A histidine, set on a strand beside a cluster of hydrophobic side chains, marked the site studied on a bacterial flavin reductase like domain-containing protein. The binder was a nanobody. All structures were predicted, and every effect on binding was judged from those models rather than measured.

Target sequence: MKELNIMEATVLTSPNPLTLICSLNEDGTTNLAPICFVSYLSFNPPMVGFAAGKQSHTGKRVRETGKVIVTVPGKDLSQAIMACGSSTGASCHKVEENHIEMTSVEGSDIQIPTDTRLAMVATLQQSVEVGDHILHICQVDKFLGDDSKEGLYAWNGFGKVAPAKED

Starting nanobody: QVQLQESGGGLVQPGGSLRLSCAASGSNFEEYIMGWYRQPPGKQREWVATINTEGTPEYADSVKGRFAISRDNAKNTVYLQMNDLKPEDTAVYYCNAYSDFGMSWGQGTQVTVSS

Backbone model:
């Protein structure tokens, strides 16, 4: 066993979970942020958590609106996801700049990419500071799925986006 | 993903100095932890220095007191000032950026310390 720093450890947990967090900008458009710090937290009620940096635009909008859609992106979004991860929604319109096709979700002002494997329409219940991140604890109000779409994961720590590899 | 480009490597005599630069693309540079790693000839890549989002540096024991990492968020650039260079500092030096999503490596810049 060799002592590692956290970067080296994230390589060894690859493939890491990957989500595309959808939130509502102040102008009513949808913001997209790739986030790997995600987990199911409860079955009853169904709950999901994600952690975003303390200064994250996505985290701020989720805490201000109390609403979020946590998605598992489809395979064809890989390039758009990598582009979204190199900019902030505070200073750019990621959907328009990356030509991401979006669709509406009934009962929500937040849109999702059409190329979505799973959407968790959720309401923020609590947020907790955890080191340099904030954990957003959300109750899932509705699950929407399309299992015909192959999902994406983070590889090489958080540096590469690809489907899972099967034997 | 953020793209990284190193510069400033070269040939230097023992006791000399070099300053490496790493330019990053992207509007979220200040959210990345930046670092320098090196790969000596025939050896594995090893950590040299890291600077967090608040500007706090950390160093490997082998370079403490000789190397200084800094960042300029307005220029999307991280620097490694290398002083009192020794032959064992000869390596390809790589810039690295990572966050809760996104990890990138530069292509590397050669530093050769030759007596």
């Amino acid at each position: 066993m060799k002592e590692l720093n956290i970067m080296e450890a994230t390589v060894l947990t690859s493939p890491n979970p990957l989500t595309l967090i959808c939130s509502l900008n102040e102008d009513g458009t949808t913001n997209l942020a790739p986030i790997c710090f995600v987990s199911y937290l409860s079955f009853n009620p169904p709950m999901v958590g994600f952690a975003a940096g303390k200064q994250s635009h996505t985290g701020k909008r989720v805490r201000e609106t109390g609403k979020v859609i946590v998605t598992v992106p489809g395979k064809d979004l890989s390039q758009a996801i990598m582009a979204c991860g190199s900019s902030t929604g505070a200073s750019c319109h990621k959907v328009e700049e990356n030509h991401i096709e979006m669709t509406s979700v009934e009962g929500s002002d937040i849109q999702i990419p059409t190329d979505t494997r799973l959407a968790m329409v959720a309401t923020l219940q609590q947020s907790v500071e955890v080191g340099d991140h904030i954990l957003h604890i959300c109750q899932v109000d509705k699950f929407l799925g399309d299992d015909s779409k192959e999902g994406l994961y983070a590889w090489n720590g958080f540096g590469k986006v690809a489907p899972a590899k099967e034997d | 993903q953020v793209q990284l480009q190193e510069s400033g490597g070269g040939l230097v005599q023992p006791g000399g100095s070099l300053r490496l630069s790493c330019a990053a693309s992207g509007s979220n540079f200040e959210e990345y932890i930046m670092g320098w790693y090196r790969q000596p000839p025939g050896k594995q890549r090893e950590w040299v220095a890291t600077i967090n989002t608040e500007g706090t540096p950390e160093y490997a024991d082998s370079v403490k007191g000789r190397f200084a990492i800094s960042r300029d968020n307005a220029k999307n650039t991280v620097y490694l000032q290398m002083n009192d260079l020794k032959p064992e500092d000869t390596a390809v030096y790589y810039c690295n950026a990572y966050s809760d999503f996104g990890m990138s490596w530069g292509q590397g810049t050669q530093v050769t310390v030759s007596s």

Positions were numbered sequentially along each chain, not by an antibody scheme. The nanobody initially engaged the site mainly through CDR3, with D100 against the target's histidine, H133, and F101 in the hydrophobic cluster. All replacements were made in the nanobody, and each step was compared with the template, the best design up to that point.

Step 1 replaced N with I at position 28 (CDR1) and T with I at position 50 (CDR2), and the likely result was better binding. N28 had hydrogen-bonded to the backbone of target G85 and lain against S86 and S87, whereas I28 only grazed target Q55. T50 had made no lasting contact, but the larger, nonpolar I50 rested on target N5 and M7. The pose shifted: nanobody Q1 gained a backbone hydrogen bond with target S86, and nanobody Y37 lost its bond to target N5. The added packing may have outweighed the losses, although neither replacement was isolated. Both entered the template.

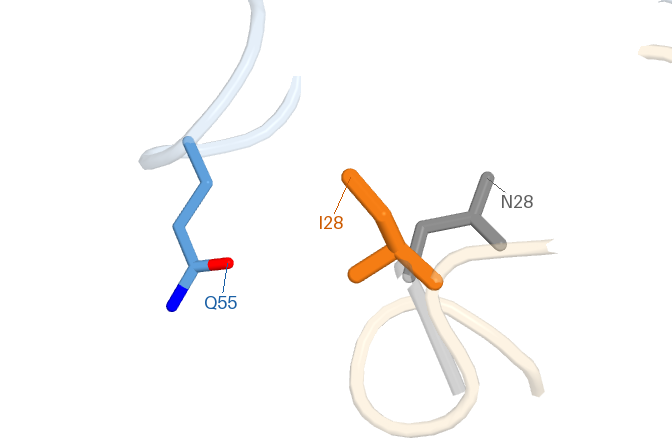
N to I at position 28 near target Q55, with the old binder laid onto the new pose, the old side chain gray, the new one orange and target residues blue. In every panel, a dashed line is a polar contact in that particular model; the text follows the consensus of the predictions, so the two can differ.

Step 2 changed D to S at position 100 and F to L at position 101, both in CDR3, and predicted affinity appeared far lower than the template's. D100 had hydrogen-bonded to target H133 and pressed against F37, while F101 had sat among target L18, P34, I81, M82, G85 and V161. The variant could not be placed reliably. Serine lacks aspartate's charge and reach, and leucine may have filled the pocket less well than a flat ring. The template was kept.

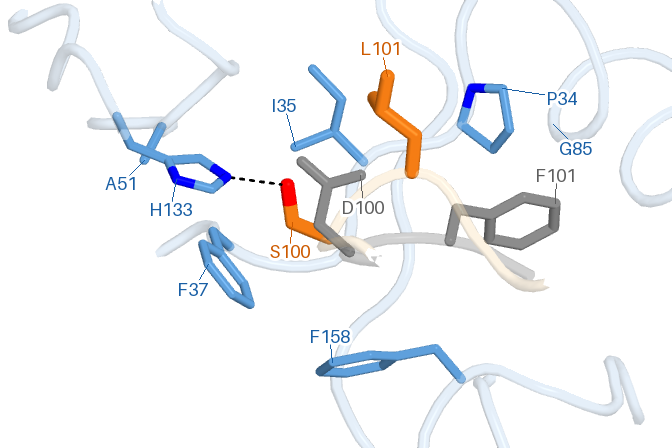
D to S at position 100 and F to L at position 101, with target P34, F37, G85 and H133.

Step 3, Y to F at position 98 (CDR3) with D to A at position 100, was predicted to bind far worse than the template. Y98 had lain against target M7 and F158 and hydrogen-bonded to T10 and the F158 backbone. The replacements removed both its hydroxyl and the carboxylate facing target H133, and no dependable pose emerged. Neither was retained.

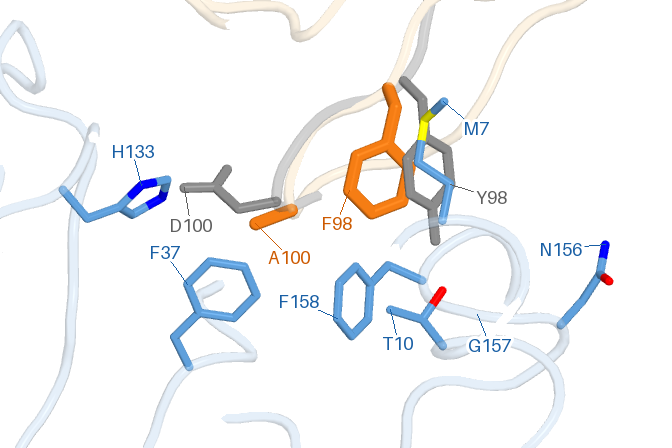
Y to F at position 98 and D to A at position 100, with target M7, T10, H133 and F158.

Step 4 introduced S to Y at position 27 (CDR1) and Y to F at position 98, with which the complex was expected to be far more stable. S27 had brushed target T88, and Y27 made no persistent contact. F98 gave up the tyrosine's hydrogen bonds but packed against target M7, T10 and F158, a largely nonpolar patch that plausibly suited a plain ring. Nanobody Y37 regained its bond to target N5 and M103 settled against target M7 and N156, while Q1 left target S86. Both replacements were carried forward. Since F98 was tolerated here, alanine at position 100 was the likelier cause of the loss in step 3.

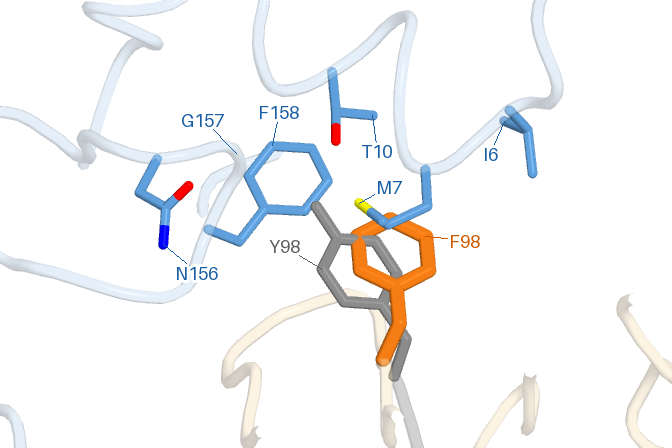
Y to F at position 98, with target M7, T10 and F158.

In step 5, the model estimated that D to S at position 100 with M to W at position 103 (CDR3) greatly diminished binding. The variant had no trustworthy pose. Besides the loss of the aspartate at target H133, rigid tryptophan may have fitted poorly where flexible methionine had met target M7 and N156. The template stood.

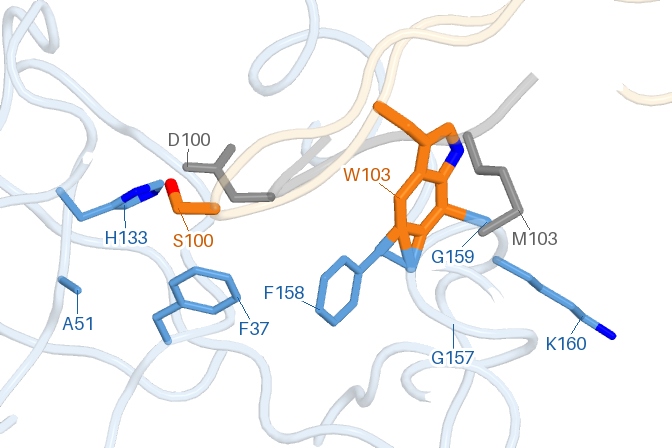
D to S at position 100 and M to W at position 103, with target F37, H133 and F158.

For step 6, G to K at position 26 (CDR1) and F to N at position 101, the likely outcome was much worse binding. Position 26 made no stable contact in either form. The nanobody adopted a different pose, in which N101 lay against target I35 and F37 and hydrogen-bonded to H133 and the backbones of C36, F37 and A51. These polar bonds apparently did not repay the loss of a ring buried among target L18, P34, I81, M82 and V161. The variant was discarded.

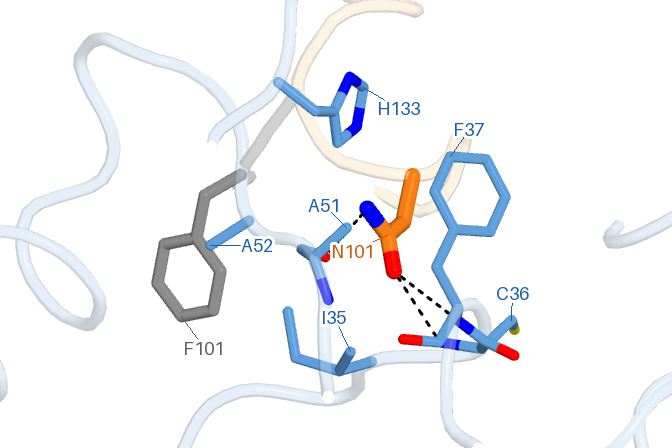
F to N at position 101, with the old binder laid onto the new pose and target I35, C36, F37, A51 and H133 drawn.

Step 7 combined G to T at position 26 with S to I at position 99 (CDR3), and modelled affinity was seemingly far below the template's. G26 had been clear of the target and S99 had only skimmed target F158, so the contacts did not explain why the pose became uncertain. Both new residues branch close to the backbone and may have strained their loops. Neither was kept.

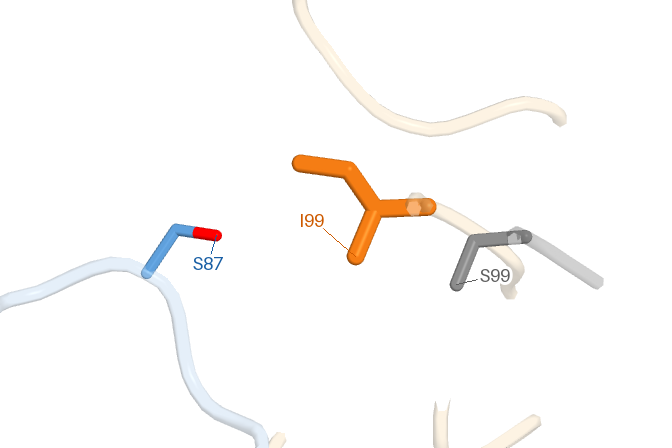
S to I at position 99, with target S87.

Against the template, step 8, N to V at position 96 (CDR3) with D to T at position 100, bound far worse in the prediction. N96 had made only marginal contact with target M7. Threonine can hydrogen-bond, but probably could not reproduce the carboxylate's interaction with target H133. No reliable complex was obtained, and the template remained.

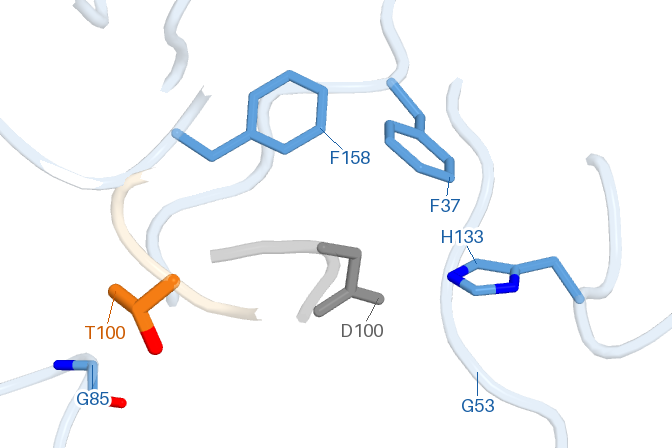
D to T at position 100, with the variant laid onto the earlier pose and target F37, G53 and H133 drawn.

With the replacements of step 9, I to R at position 28 and S to Q at position 99, the complex was expected to be much less stable. In the template, I28 now rested on target T88, and S99 only grazed F158. Exchanging a compact nonpolar residue for a long, charged one may have spoiled the T88 contact, but no firm pose was available to show this. Both were dropped.

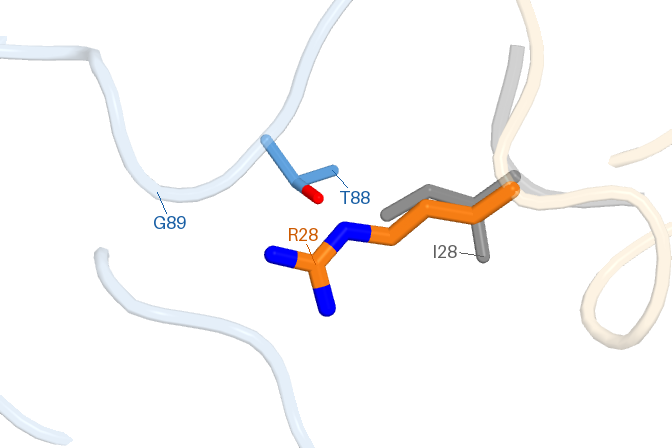
I to R at position 28, with the variant laid onto the earlier pose and target T88 and G89 drawn.

Step 10 changed I to A at position 33 (CDR1), I to T at position 50, D to F at position 100 and G to R at position 102 (CDR3), which the model estimated to reduce binding sharply. I33 had brushed target I6, I50 had packed against N5, D100 had bonded to H133, and G102 had formed a backbone-to-backbone hydrogen bond with target F158. That close approach may have left little room for arginine, but the variant had no dependable pose and the causes could not be separated. The template was unchanged.

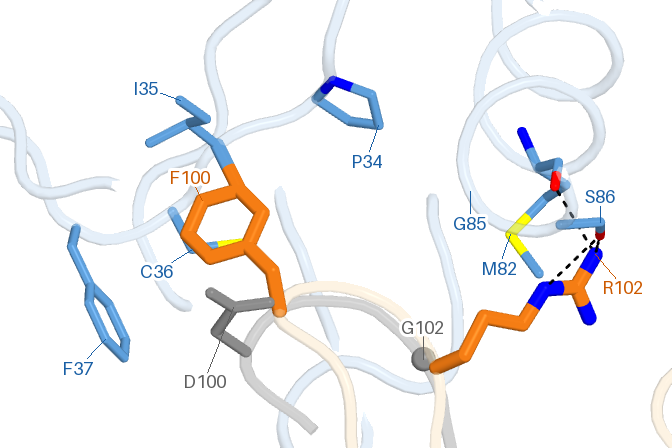
D to F at position 100 and G to R at position 102, with target P34, C36, F37 and M82.

Step 11 paired F to Y at position 98 with D to G at position 100, and binding was likely far worse. Tyrosine at position 98 had supported a pose in earlier templates, so the lack of a reliable one here pointed more to glycine, which offered no side chain to target F37 or H133. The pair was set aside.

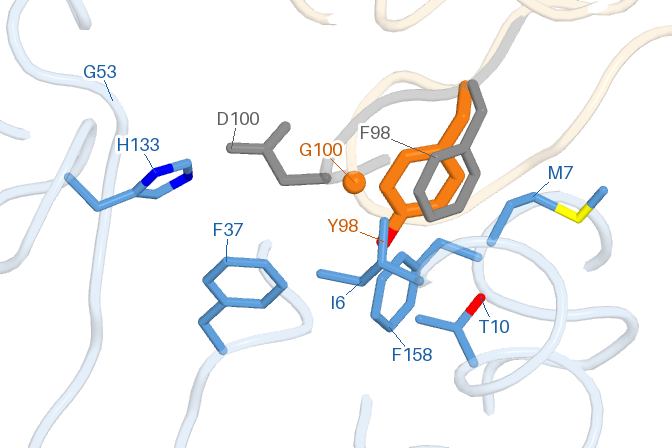
F to Y at position 98 and D to G at position 100, with the variant laid onto the earlier pose and target M7, T10, F37 and H133 drawn.

Step 12 comprised G to N at position 26, I to Q at position 28, F to L at position 98 and D to S at position 100, and its predicted affinity appeared far lower. G26 had no contact to lose, but the other replacements altered the packing on target T88, the ring against M7, T10 and F158, and the partner of H133. Any of these could have accounted for the unresolved pose. None was adopted.

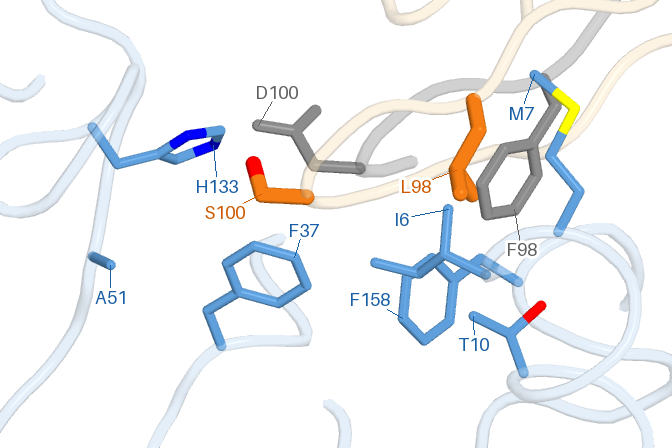
F to L at position 98 and D to S at position 100, with target M7, T10, H133 and F158.

Relative to the template, step 13, N to S at position 96 with F to L at position 101, was computed to bind far worse. The pose was again uncertain, this time with D100 intact. Because N96 had scarcely reached target M7, the more plausible cause was leucine underfilling the target pocket lined by C36, I81, M82 and V161. The template was retained.

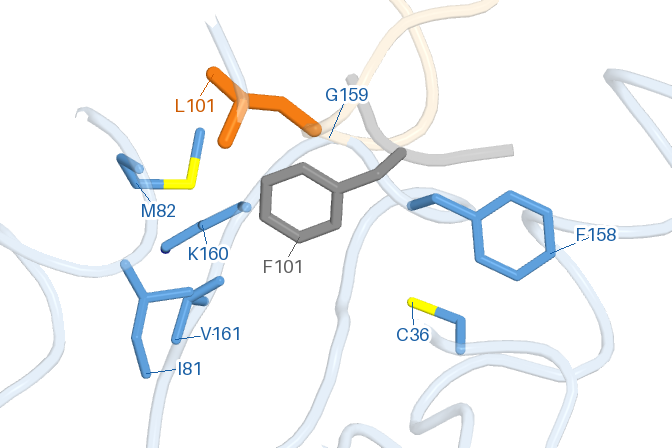
F to L at position 101, with the variant laid onto the earlier pose and target C36, I81, M82 and V161 drawn.

Given S to Y at position 99 and G to H at position 102 in step 14, the complex was expected to be far less stable. S99 had lightly touched target F158, and G102 had bonded to its backbone. No convincing pose was found, consistent with a side chain at position 102 obstructing that bond, although the tyrosine may also have contributed. Neither was carried forward.

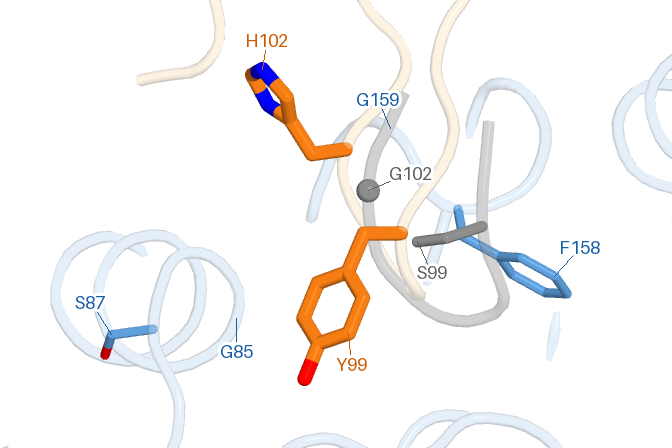
S to Y at position 99 and G to H at position 102, with target G85, S87, F158 and G159.

In step 15, the model estimated that binding was improved by Y to S at position 27, E to T at position 31 (CDR1), T to S at position 53 (CDR2) and S to R at position 99. Positions 27 and 53 made no lasting contact before or after, and T31 lost the faint contact of E31 with target T88. R99 extended lightly to target G85, S87 and T88 as well as F158. Such slight contacts did not clearly explain the gain, but all four replacements joined the template. The harmless return to S27 suggested that F98 had driven the gain in step 4.

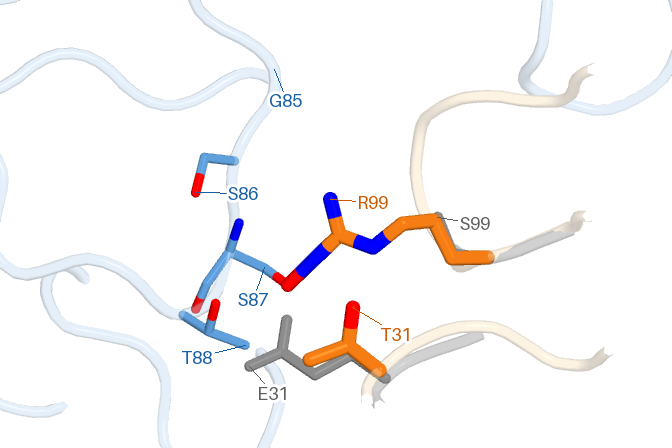
S to R at position 99 and E to T at position 31, with target G85, S86, S87 and T88.

For step 16, N to K at position 96, F to S at position 98, D to H at position 100 and M to R at position 103, the likely result was far worse binding. The replacements removed the ring and the methionine that had packed on target M7, put positive charges at two positions near it, and took the carboxylate away from target H133. The nanobody could not be positioned reliably, and the template was kept.

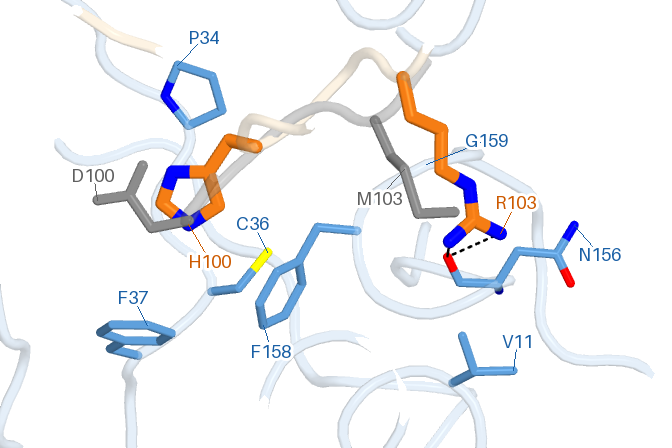
D to H at position 100 and M to R at position 103, with target P34, F37, N156 and F158.

The best design was that of step 15, with a confidently modelled interface and far better predicted binding than the start. It carried I28, T31, I50, S53, F98 and R99 in place of the original residues.

Final nanobody: QVQLQESGGGLVQPGGSLRLSCAASGSIFETYIMGWYRQPPGKQREWVAIINSEGTPEYADSVKGRFAISRDNAKNTVYLQMNDLKPEDTAVYYCNAFRDFGMSWGQGTQVTVSS

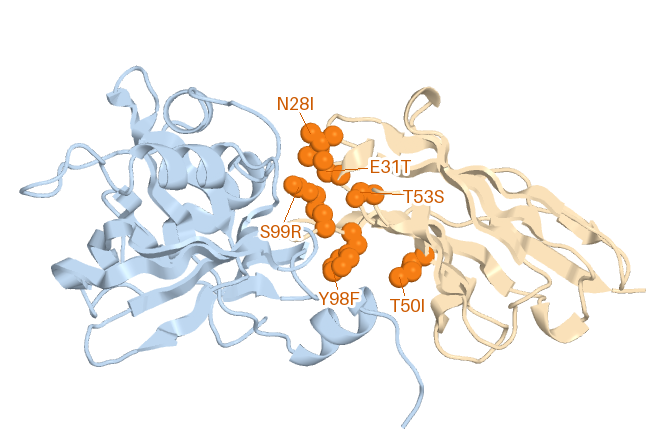
The whole final complex, with the target pale blue, the binder pale orange and side chains that differ from the start as orange spheres.

The predictions favored a nanobody anchored by CDR3. They called for aspartate at position 100 against target H133 and F37, phenylalanine at 101 in the pocket formed by target L18, P34, C36, I81, M82, G85 and V161, and glycine at 102 pairing with the target F158 backbone. Every variant altered at these positions was predicted to bind far worse, though each also carried other replacements. Around target M7, the models favored nonpolar side chains, namely phenylalanine at 98 and methionine at 103, supported by framework W105. Nanobody Y37, W47 and I50 covered target N5, while framework D61 remained close to the like charge of target E3. Arginine was accommodated at position 99, whereas variants with isoleucine, glutamine or tyrosine there fared poorly. On this evidence, the changes to avoid were losing the carboxylate at 100, placing a smaller or polar residue at 101, and adding a large side chain at 102.